# Mutating a nanobody against MLP328

The target was MLP-like protein 328 (MLP328) from Arabidopsis thaliana.

Target sequence: MATSGTYVTEVPLKGSAEKHYKRWRSENHLFPDAIGHHIQGVTIHDGEWDSHGAIKIWNYTCDGKPEVFKERREIDDENMAVTFRGLEGHVMEQLKVYDVIFQFIQKSPDDIICKITMIWEKQNDDMPEPSNYMKFVKSLAADMDDHVLKA

Starting nanobody, numbered sequentially rather than by an antibody scheme: AVQLQASGGGFVQPGGSLRLSCAASGFTFSDYAMGWFRQAPGKEREFVSAISWSGDSTYYADSVKGRFTISRDNSKNTVYLQMNSLRAEDTATYYCAADDWITYSTPKEYDYWGQGTQVTVSS

Modelled complex:
Amino acid sequence: MATSGTYVTEVPLKGSAEKHYKRWRSENHLFPDAIGHHIQGVTIHDGEWDSHGAIKIWNYTCDGKPEVFKERREIDDENMAVTFRGLEGHVMEQLKVYDVIFQFIQKSPDDIICKITMIWEKQNDDMPEPSNYMKFVKSLAADMDDHVLKA
Amino acid sequence: AVQLQASGGGFVQPGGSLRLSCAASGFTFSDYAMGWFRQAPGKEREFVSAISWSGDSTYYADSVKGRFTISRDNSKNTVYLQMNSLRAEDTATYYCAADDWITYSTPKEYDYWGQGTQVTVSS
């Protein structure tokens, strides 16, 4: 019945919302060293590391399976939010819409929340809902926490 | 064992108010998103409202925006739904549910469900 939907979760993180936001917004080249069991590589297809509208390609492992994902990002500095809009990849065989928004919100001097919103639509009714991808992106945010400078 | 016990339903005239409560046990309440759903006879269960584990994010179906308010009290392991300006179309069994994240376009994906409480809006 449901061929599209929205998932929302919040991941508690430590430190500075600005530094976590900068990592996701501008420093994706640091992901393989930090969380290499999840992310094996990130490359620029178009634009720069810190450019609104840049296109990047991710090589990652989800549920033990290596996959590839190509996205165009939108940067919203006022809200400390970055949106990855799905263009191509293994996930796009399952979904015709796959947009993931990471927003970083300072709650107290050392406590932040990463709010993750996933907007999706299946390629067809036979495809599963993308709960495995939601679990995956939630784990990325949680595991990156220890690798962002805290001050 | 996980339990979600909804209460506070009843009979009310159009324009009236009710406050639903859902008491939770058997899991770490502060780790879970909570939702309210409703089902009228002969209709599919539909999303009403949801609130994140922290309480910072709230979501409402268009049909209830401005009239209903979701809240939670993590010290009492309870989620609430304040229902104001009630209408006949709000008549339904109201269910609370819990999950790792909020889902508001596919109501059947929540991990845990309560038994429901009846709300009847009639003159």
């Amino acid at each position: 019945m449901a061929t599209s939907g929205t998932y929302v979760t919040e991941v508690p993180l430590k430190g500075s919302a600005e530094k976590h936001y900068k990592r996701w917004r501008s420093e994706n080249h640091l992901f393989p060293d930090a969380i290499g069991h999840h992310i094996q590589g990130v490359t620029i297809h178009d634009g720069e590391w810190d450019s609104h509208g840049a296109i990047k390609i991710w090589n990652y492992t989800c549920d033990g399976k290596p996959e590839v994902f190509k996205e165009r990002r939108e940067i919203d500095d006022e809200n400390m939010a970055v949106t990855f809009r799905g263009l191509e990849g293994h996930v796009m065989e399952q979904l015709k819409v796959y947009d993931v928004i990471f927003q970083f919100i300072q709650k107290s001097p050392d406590d932040i929340i990463c709010k993750i919103t996933m907007i999706w639509e299946k390629q067809n009714d036979d495809m599963p809902e993308p709960s495995n991808y939601m679990k995956f992106v939630k784990s990325l945010a949680a595991d990156m926490d220890d690798h962002v400078l805290k001050a | 064992a996980v339990q979600l016990q909804a209460s506070g339903g009843g009979f009310v005239q159009p324009g009236g108010s009710l406050r639903l409560s859902c008491a939770a046990s058997g899991f770490t309440f502060s780790d879970y998103a909570m939702g309210w759903f409703r089902q009228a006879p002969g209709k599919e269960r539909e999303f009403v409202s949801a609130i994140s584990w922290s309480g910072d994010s709230t979501y409402y179906a268009d049909s209830v925006k401005g009239r209903f308010t979701i809240s939670r009290d993590n010290s009492k392991n309870t989620v609430y739904l304040q229902m104001n300006s009630l209408r006949a179309e709000d008549t339904a069994t109201y269910y609370c549910a819990a999950d790792d994240w909020i889902t508001y376009s596919t109501p059947k994906e929540y991990d845990y469900w309560g038994q429901g409480t009846q709300v009847t809006v009639s003159s």

Every structure and binding effect described here was predicted by computation, not measured.

## CDR3 at the target's strand and helix

The first mutant was S57D+D100E+W101Y. In the binder's CDR2, S57 hydrogen-bonded to target E10. In CDR3, D100 grazed target T9 and K138, while W101 lay against strand residues Y7 and T9 and helix residues S131, M134 and K135.

The mutant scored far below the start, which remained the working design. No reliable pose emerged. Aspartate may have repelled target E10, and tyrosine may have covered too little of the tryptophan's site, but these effects were not separated.

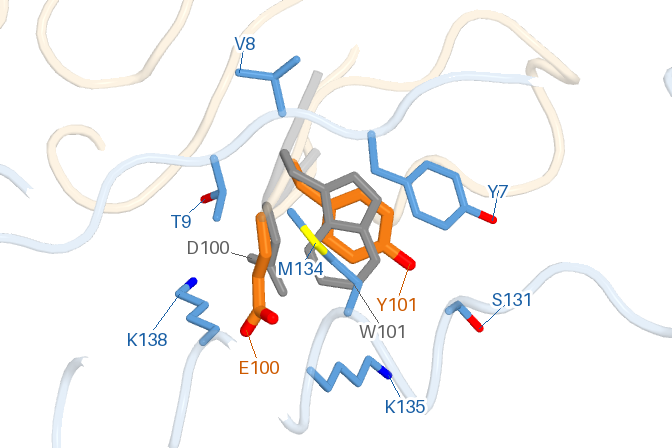
W101Y and D100E near target Y7, T9, M134 and K138, with old side chains gray, new ones orange and target residues blue. The close-ups each come from a single predicted structure, whose polar contacts are dashed; some don't hold up in repeat predictions, and the text doesn't count them.

D100E+W101Y+I102F repeated both CDR3 mutations and altered I102, whose backbone hydrogen-bonded to that of target V8. It was predicted to bind much more weakly and could not be placed with confidence. S57D was therefore not needed for a large loss. Suspicion fell on the shared W101Y, though the added phenylalanine could also have interfered.

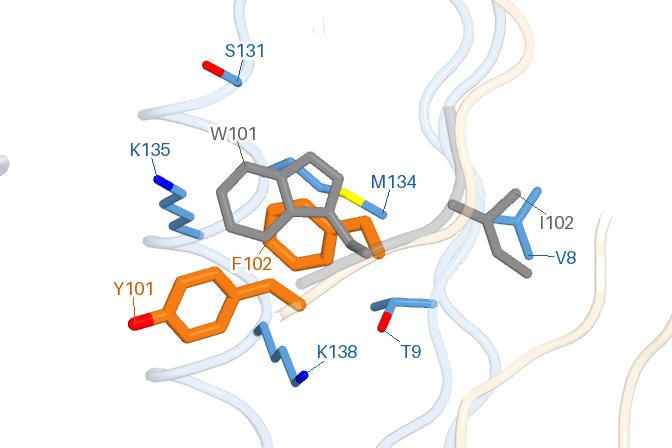
W101Y and I102F near target V8, T9 and M134, with the old binder overlaid on the new pose.

## CDR2 packing and the CDR3 flanks

W53Y+D100E changed the lightly engaged D100 along with W53, which hydrogen-bonded to the backbone of target E10 and rested against E10, P12 and I113. The pair was expected to hurt slightly and was dropped.

Y53 still touched target E10 and P12 but lost the hydrogen bond and I113, plausibly because its ring was smaller. Binder E100 remained marginal, and Y104 gained a backbone bond to target T6.

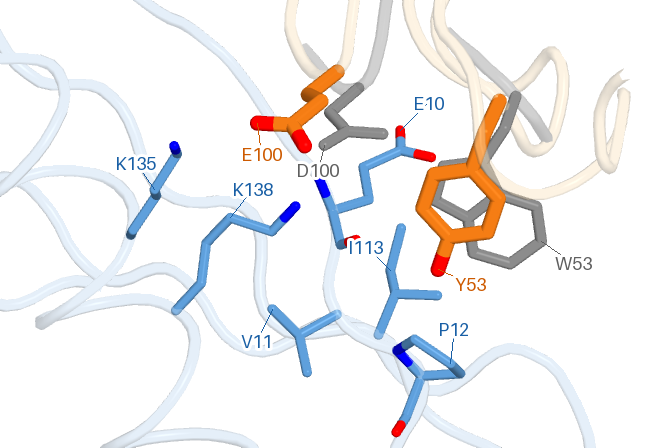
W53Y and D100E with target E10, P12, I113, K135 and K138.

D100E+T106S paired the same acidic swap with a change at T106, which sat against target A2, W120 and E129. It scored slightly above the start and became the working design.

S106 hydrogen-bonded to target E129, whereas E100 only brushed target T9 and K135. The new bond may have outweighed binder W101 losing its packing against target T9 and binder D56 approaching the like-charged target E10, although neither mutation was tested alone.

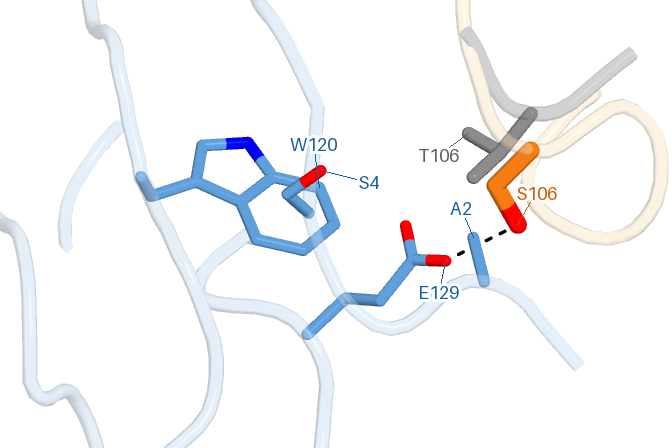
T106S with target A2, S4, W120 and E129.

S106T+E109D replaced the serine bonded to target E129 and shortened binder E109, which pressed against that same acid. Predicted binding was essentially unchanged, so the working design stood. T106 made a backbone bond with target S4, and D109 had no lasting contact. Relief of charge repulsion may have offset the lost serine bond.

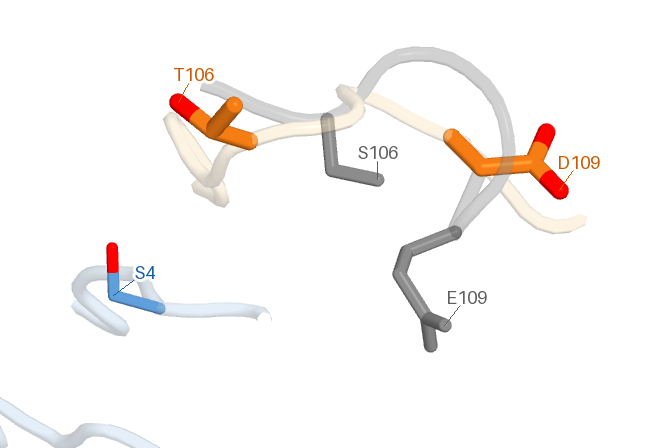
S106T and E109D with target S4, the old binder superimposed on the new pose.

## CDR3 along target T6 to V8

I102Y+S106T altered the residue paired with the backbone of target V8, plus the serine bonded to target E129. It fell far below the working design and gave no dependable pose. Since S106T had just been tolerated, tyrosine was the likelier cause. As with I102F, an aromatic ring may have crowded the strand pairing.

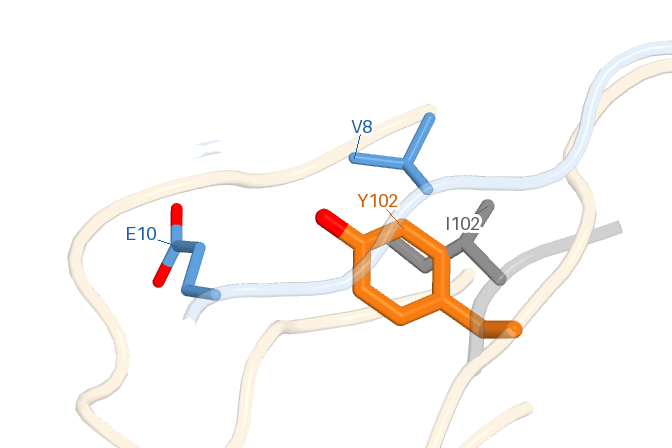
I102Y with target V8 and E10.

T103L changed only a CDR3 threonine that leaned on target Y7. This mutant was predicted to bind far more tightly and was carried forward.

L103 both packed against target V8 and formed a backbone hydrogen bond with it. Binder Y59 exchanged its bond to target K115 for contact with T6. Leucine is more hydrophobic than threonine and branches farther from the backbone, so it probably buried more nonpolar surface while letting the loop settle along the strand.

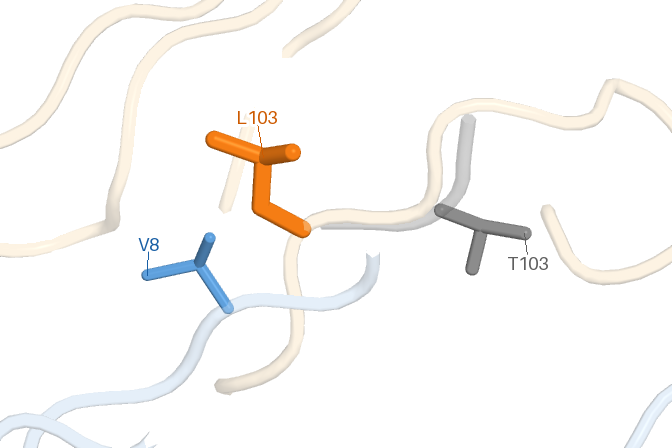
T103L beside target V8, with the old binder overlaid on the new pose.

In S57T+L103R+S106T, the outgoing residues contacted target E10, V8 and E129, respectively. The combination was expected to hurt greatly and was set aside.

The pose shifted. T57 kept the bond to target E10, and T106 moved against A2 and W120. R103 hydrogen-bonded to target Y7 and S131 and formed a salt bridge with E129. In this setting, those gains apparently did not repay losses that included the leucine's hold on V8 and the serine's bond to E129.

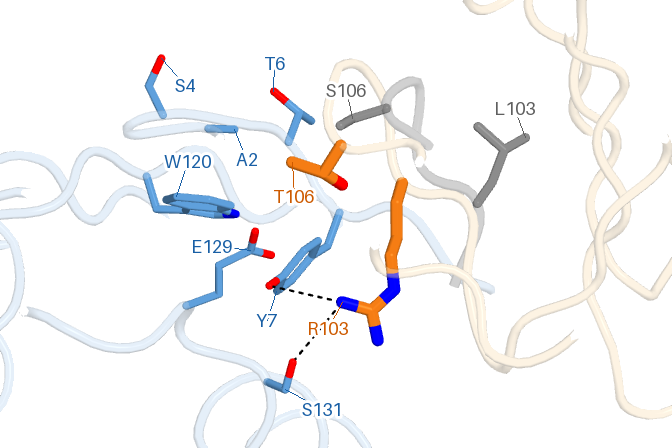
L103R and S106T near target A2, Y7, W120, E129 and S131, with the old binder overlaid on the new pose.

L103T+S106T+K108R also replaced the partners of target V8 and E129, together with K108, which touched target M1. Much weaker binding was predicted.

In a shifted pose, T103 returned to target Y7, T106 met S4 and G5, and R108 lay against Y7 and E129. Given the large effect of T103L alone, its reversal was the most likely cause.

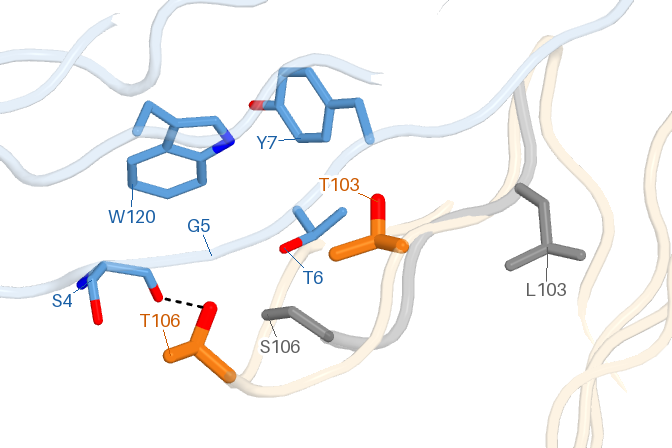
S106T and L103T near target S4, G5, Y7 and W120, with the old binder overlaid on the new pose.

## Around target E10 and E129

S57T+E109Q involved two target acids: S57 hydrogen-bonded to E10, while E109 bonded to S131 but sat close to E129. The mutant scored slightly above the working design and replaced it.

T57 preserved the bond and added packing against target V8 and K115. Q109 hydrogen-bonded to both target E129 and S131 and touched Y7. Either the extra methyl group or the exchange of a repelling carboxylate for a hydrogen-donating amide could have supplied the gain.

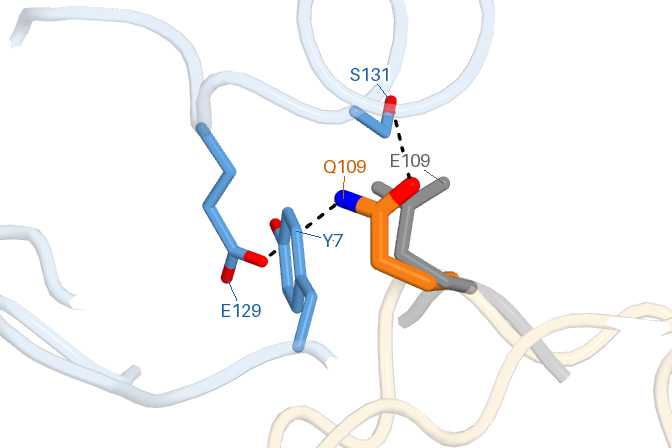
E109Q with target Y7, E129 and S131.

W53K+S54H+Y104M replaced the tryptophan over target E10 and P12, a serine bonded to E10, and a CDR3 tyrosine touching target Y7. It scored far below the working design. Without a trustworthy pose, the cause was uncertain, but removing both aromatic cover and a small hydroxyl partner from E10 could have loosened CDR2.

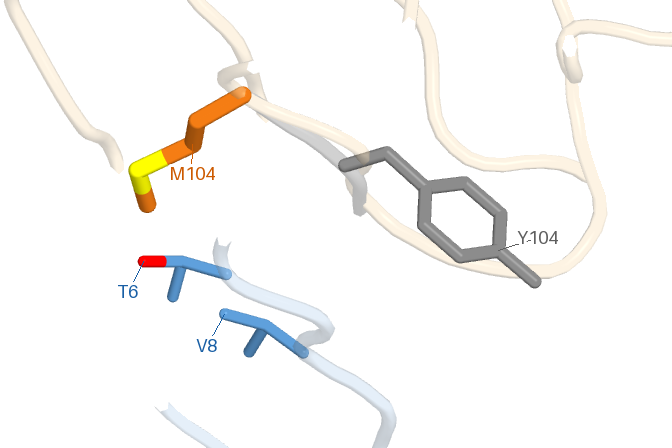
Y104M near target T6 and V8, with the old binder overlaid on the new pose.

D31E+L103R+Q109E changed a CDR1 residue with no stable contact, the leucine on target V8 and the glutamine bonded to target E129 and S131. It was predicted to bind far more weakly.

E31 stayed unengaged, and R103 again reached target Y7, S131 and E129 as the pose shifted. Binder E109 put negative charge back beside E129, perhaps undermining the arginine's salt bridge after the leucine contacts had been surrendered.

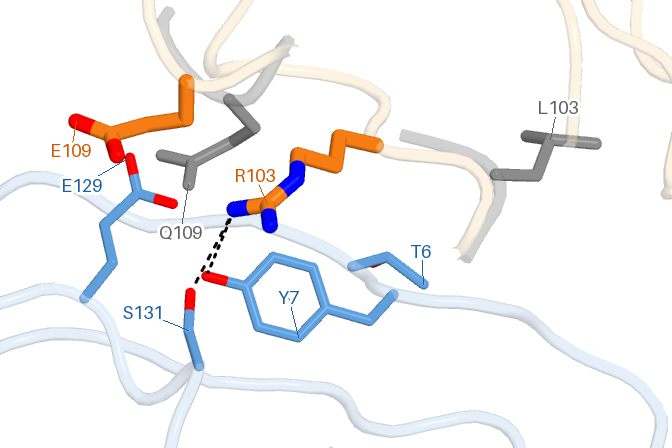
L103R and Q109E near target Y7, E129 and S131, with the old binder overlaid on the new pose.

T57S+S106T+Q109E restored three starting residues. T57 had contacted target V8, E10 and K115, while S106 and Q109 both bonded to target E129. The mutant probably scored below the working design and was not kept.

S57 and T106 retained the bonds to target E10 and E129. Any loss may instead have reflected reduced packing at binder position 57 and renewed repulsion at 109.

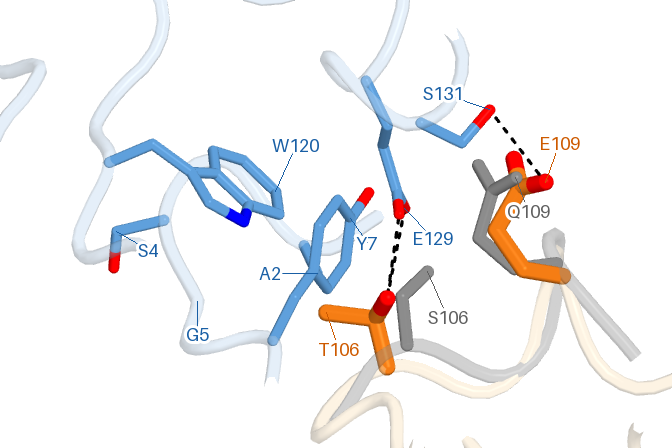
Q109E and S106T with target A2, W120, E129 and S131.

S52R+W53R+T57N+Q109L replaced three CDR2 residues bonded to target E10, plus the glutamine at target E129 and S131. These mutations were expected to hurt severely.

The nanobody was modelled at a different site, with R52 forming a salt bridge to target D50 and L109 lying among E18, Y21, D77 and M80. Positive charge apparently could not substitute for the close fit around target E10.

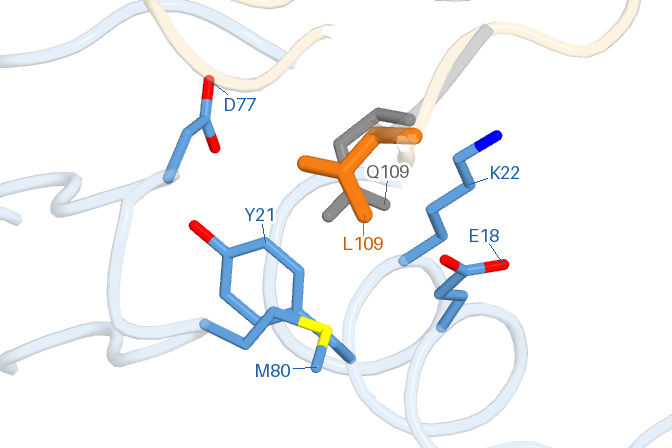
Q109L with target E18, Y21, K22, D77 and M80, the old binder superimposed on the new pose.

## Along the strand from target T6 to E10

D31E+L103R+Y104L+S105G+K108D combined the noncontacting CDR1 position with a stretch of CDR3. L103 had engaged target V8, Y104 touched Y7, S105 bonded to the T6 backbone, and K108 touched M1. Predicted binding was slightly tighter, and this became the working design.

The pose shifted, and R103 again bonded to target Y7, S131 and E129. L104 now packed against target T6 and paired with its backbone. G105 skimmed target A2 and S4, while E31 and D108 made no steady contact.

Arginine had made the same contacts in two much poorer mutants, so they alone did not explain the result. Leucine and a flexible glycine may have accommodated the shift, with binder S106 and Q109 both retained this time.

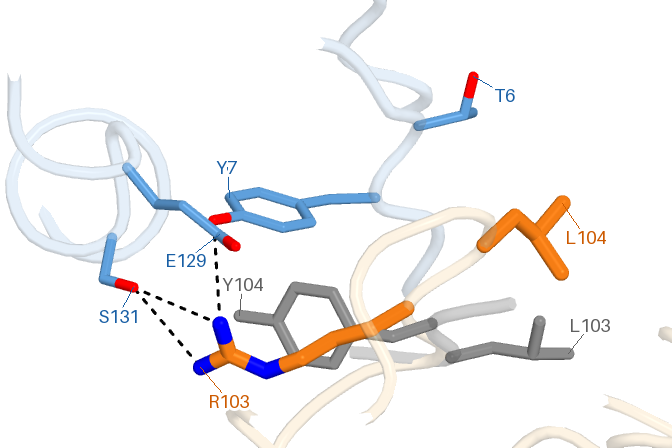
L103R and Y104L near target T6, Y7, E129 and S131, with the old binder overlaid on the new pose.

S52H enlarged a CDR2 serine that hydrogen-bonded to target E10. It scored below the working design and was discarded. H52 touched target T9 and E10 but bonded to T9 instead. Binder I102 lost its packing against target V8, and R103 its bond to S131, suggesting that the bulkier ring also disturbed CDR3.

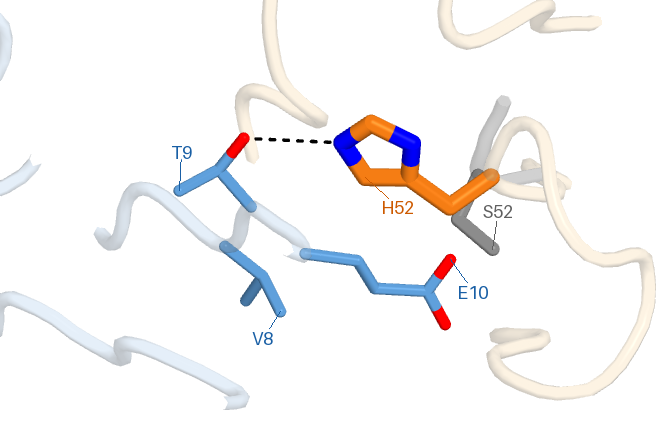
S52H with target V8, T9 and E10.

## The whole interface

The best design carried D31E+S57T+D100E+T103R+Y104L+S105G+T106S+K108D+E109Q. It had a confidently modelled interface and was predicted to bind far more tightly than the start.

Final sequence: AVQLQASGGGFVQPGGSLRLSCAASGFTFSEYAMGWFRQAPGKEREFVSAISWSGDTTYYADSVKGRFTISRDNSKNTVYLQMNSLRAEDTATYYCAADEWIRLGSPDQYDYWGQGTQVTVSS

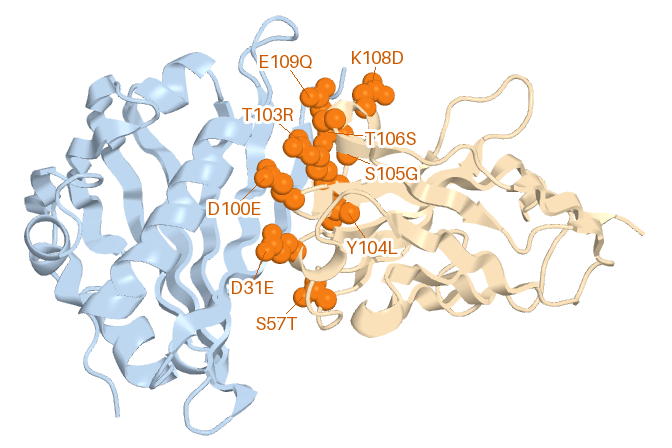
The final complex, with the target pale blue, the binder pale orange and side chains that differ from the start as orange spheres.

In CDR2, the predictions favored small hydroxyl side chains at binder positions 52, 54 and 57 around target E10, with W53 covering target P12 and I113. In CDR3, they favored keeping W101 across the strand and helix, I102 paired with target V8, and neutral hydrogen-bond donors at 106 and 109 near target E129.

Leucine at binder position 103 gave the clearest isolated gain. Arginine there was favored only in a remodelled loop that included L104 against target T6 and glycine at 105.

The predictions disfavored bulk at binder position 52 and, on evidence from combined mutations only, replacing either tryptophan, placing aromatic rings at 102, adding charged residues to CDR2 or returning glutamate to 109.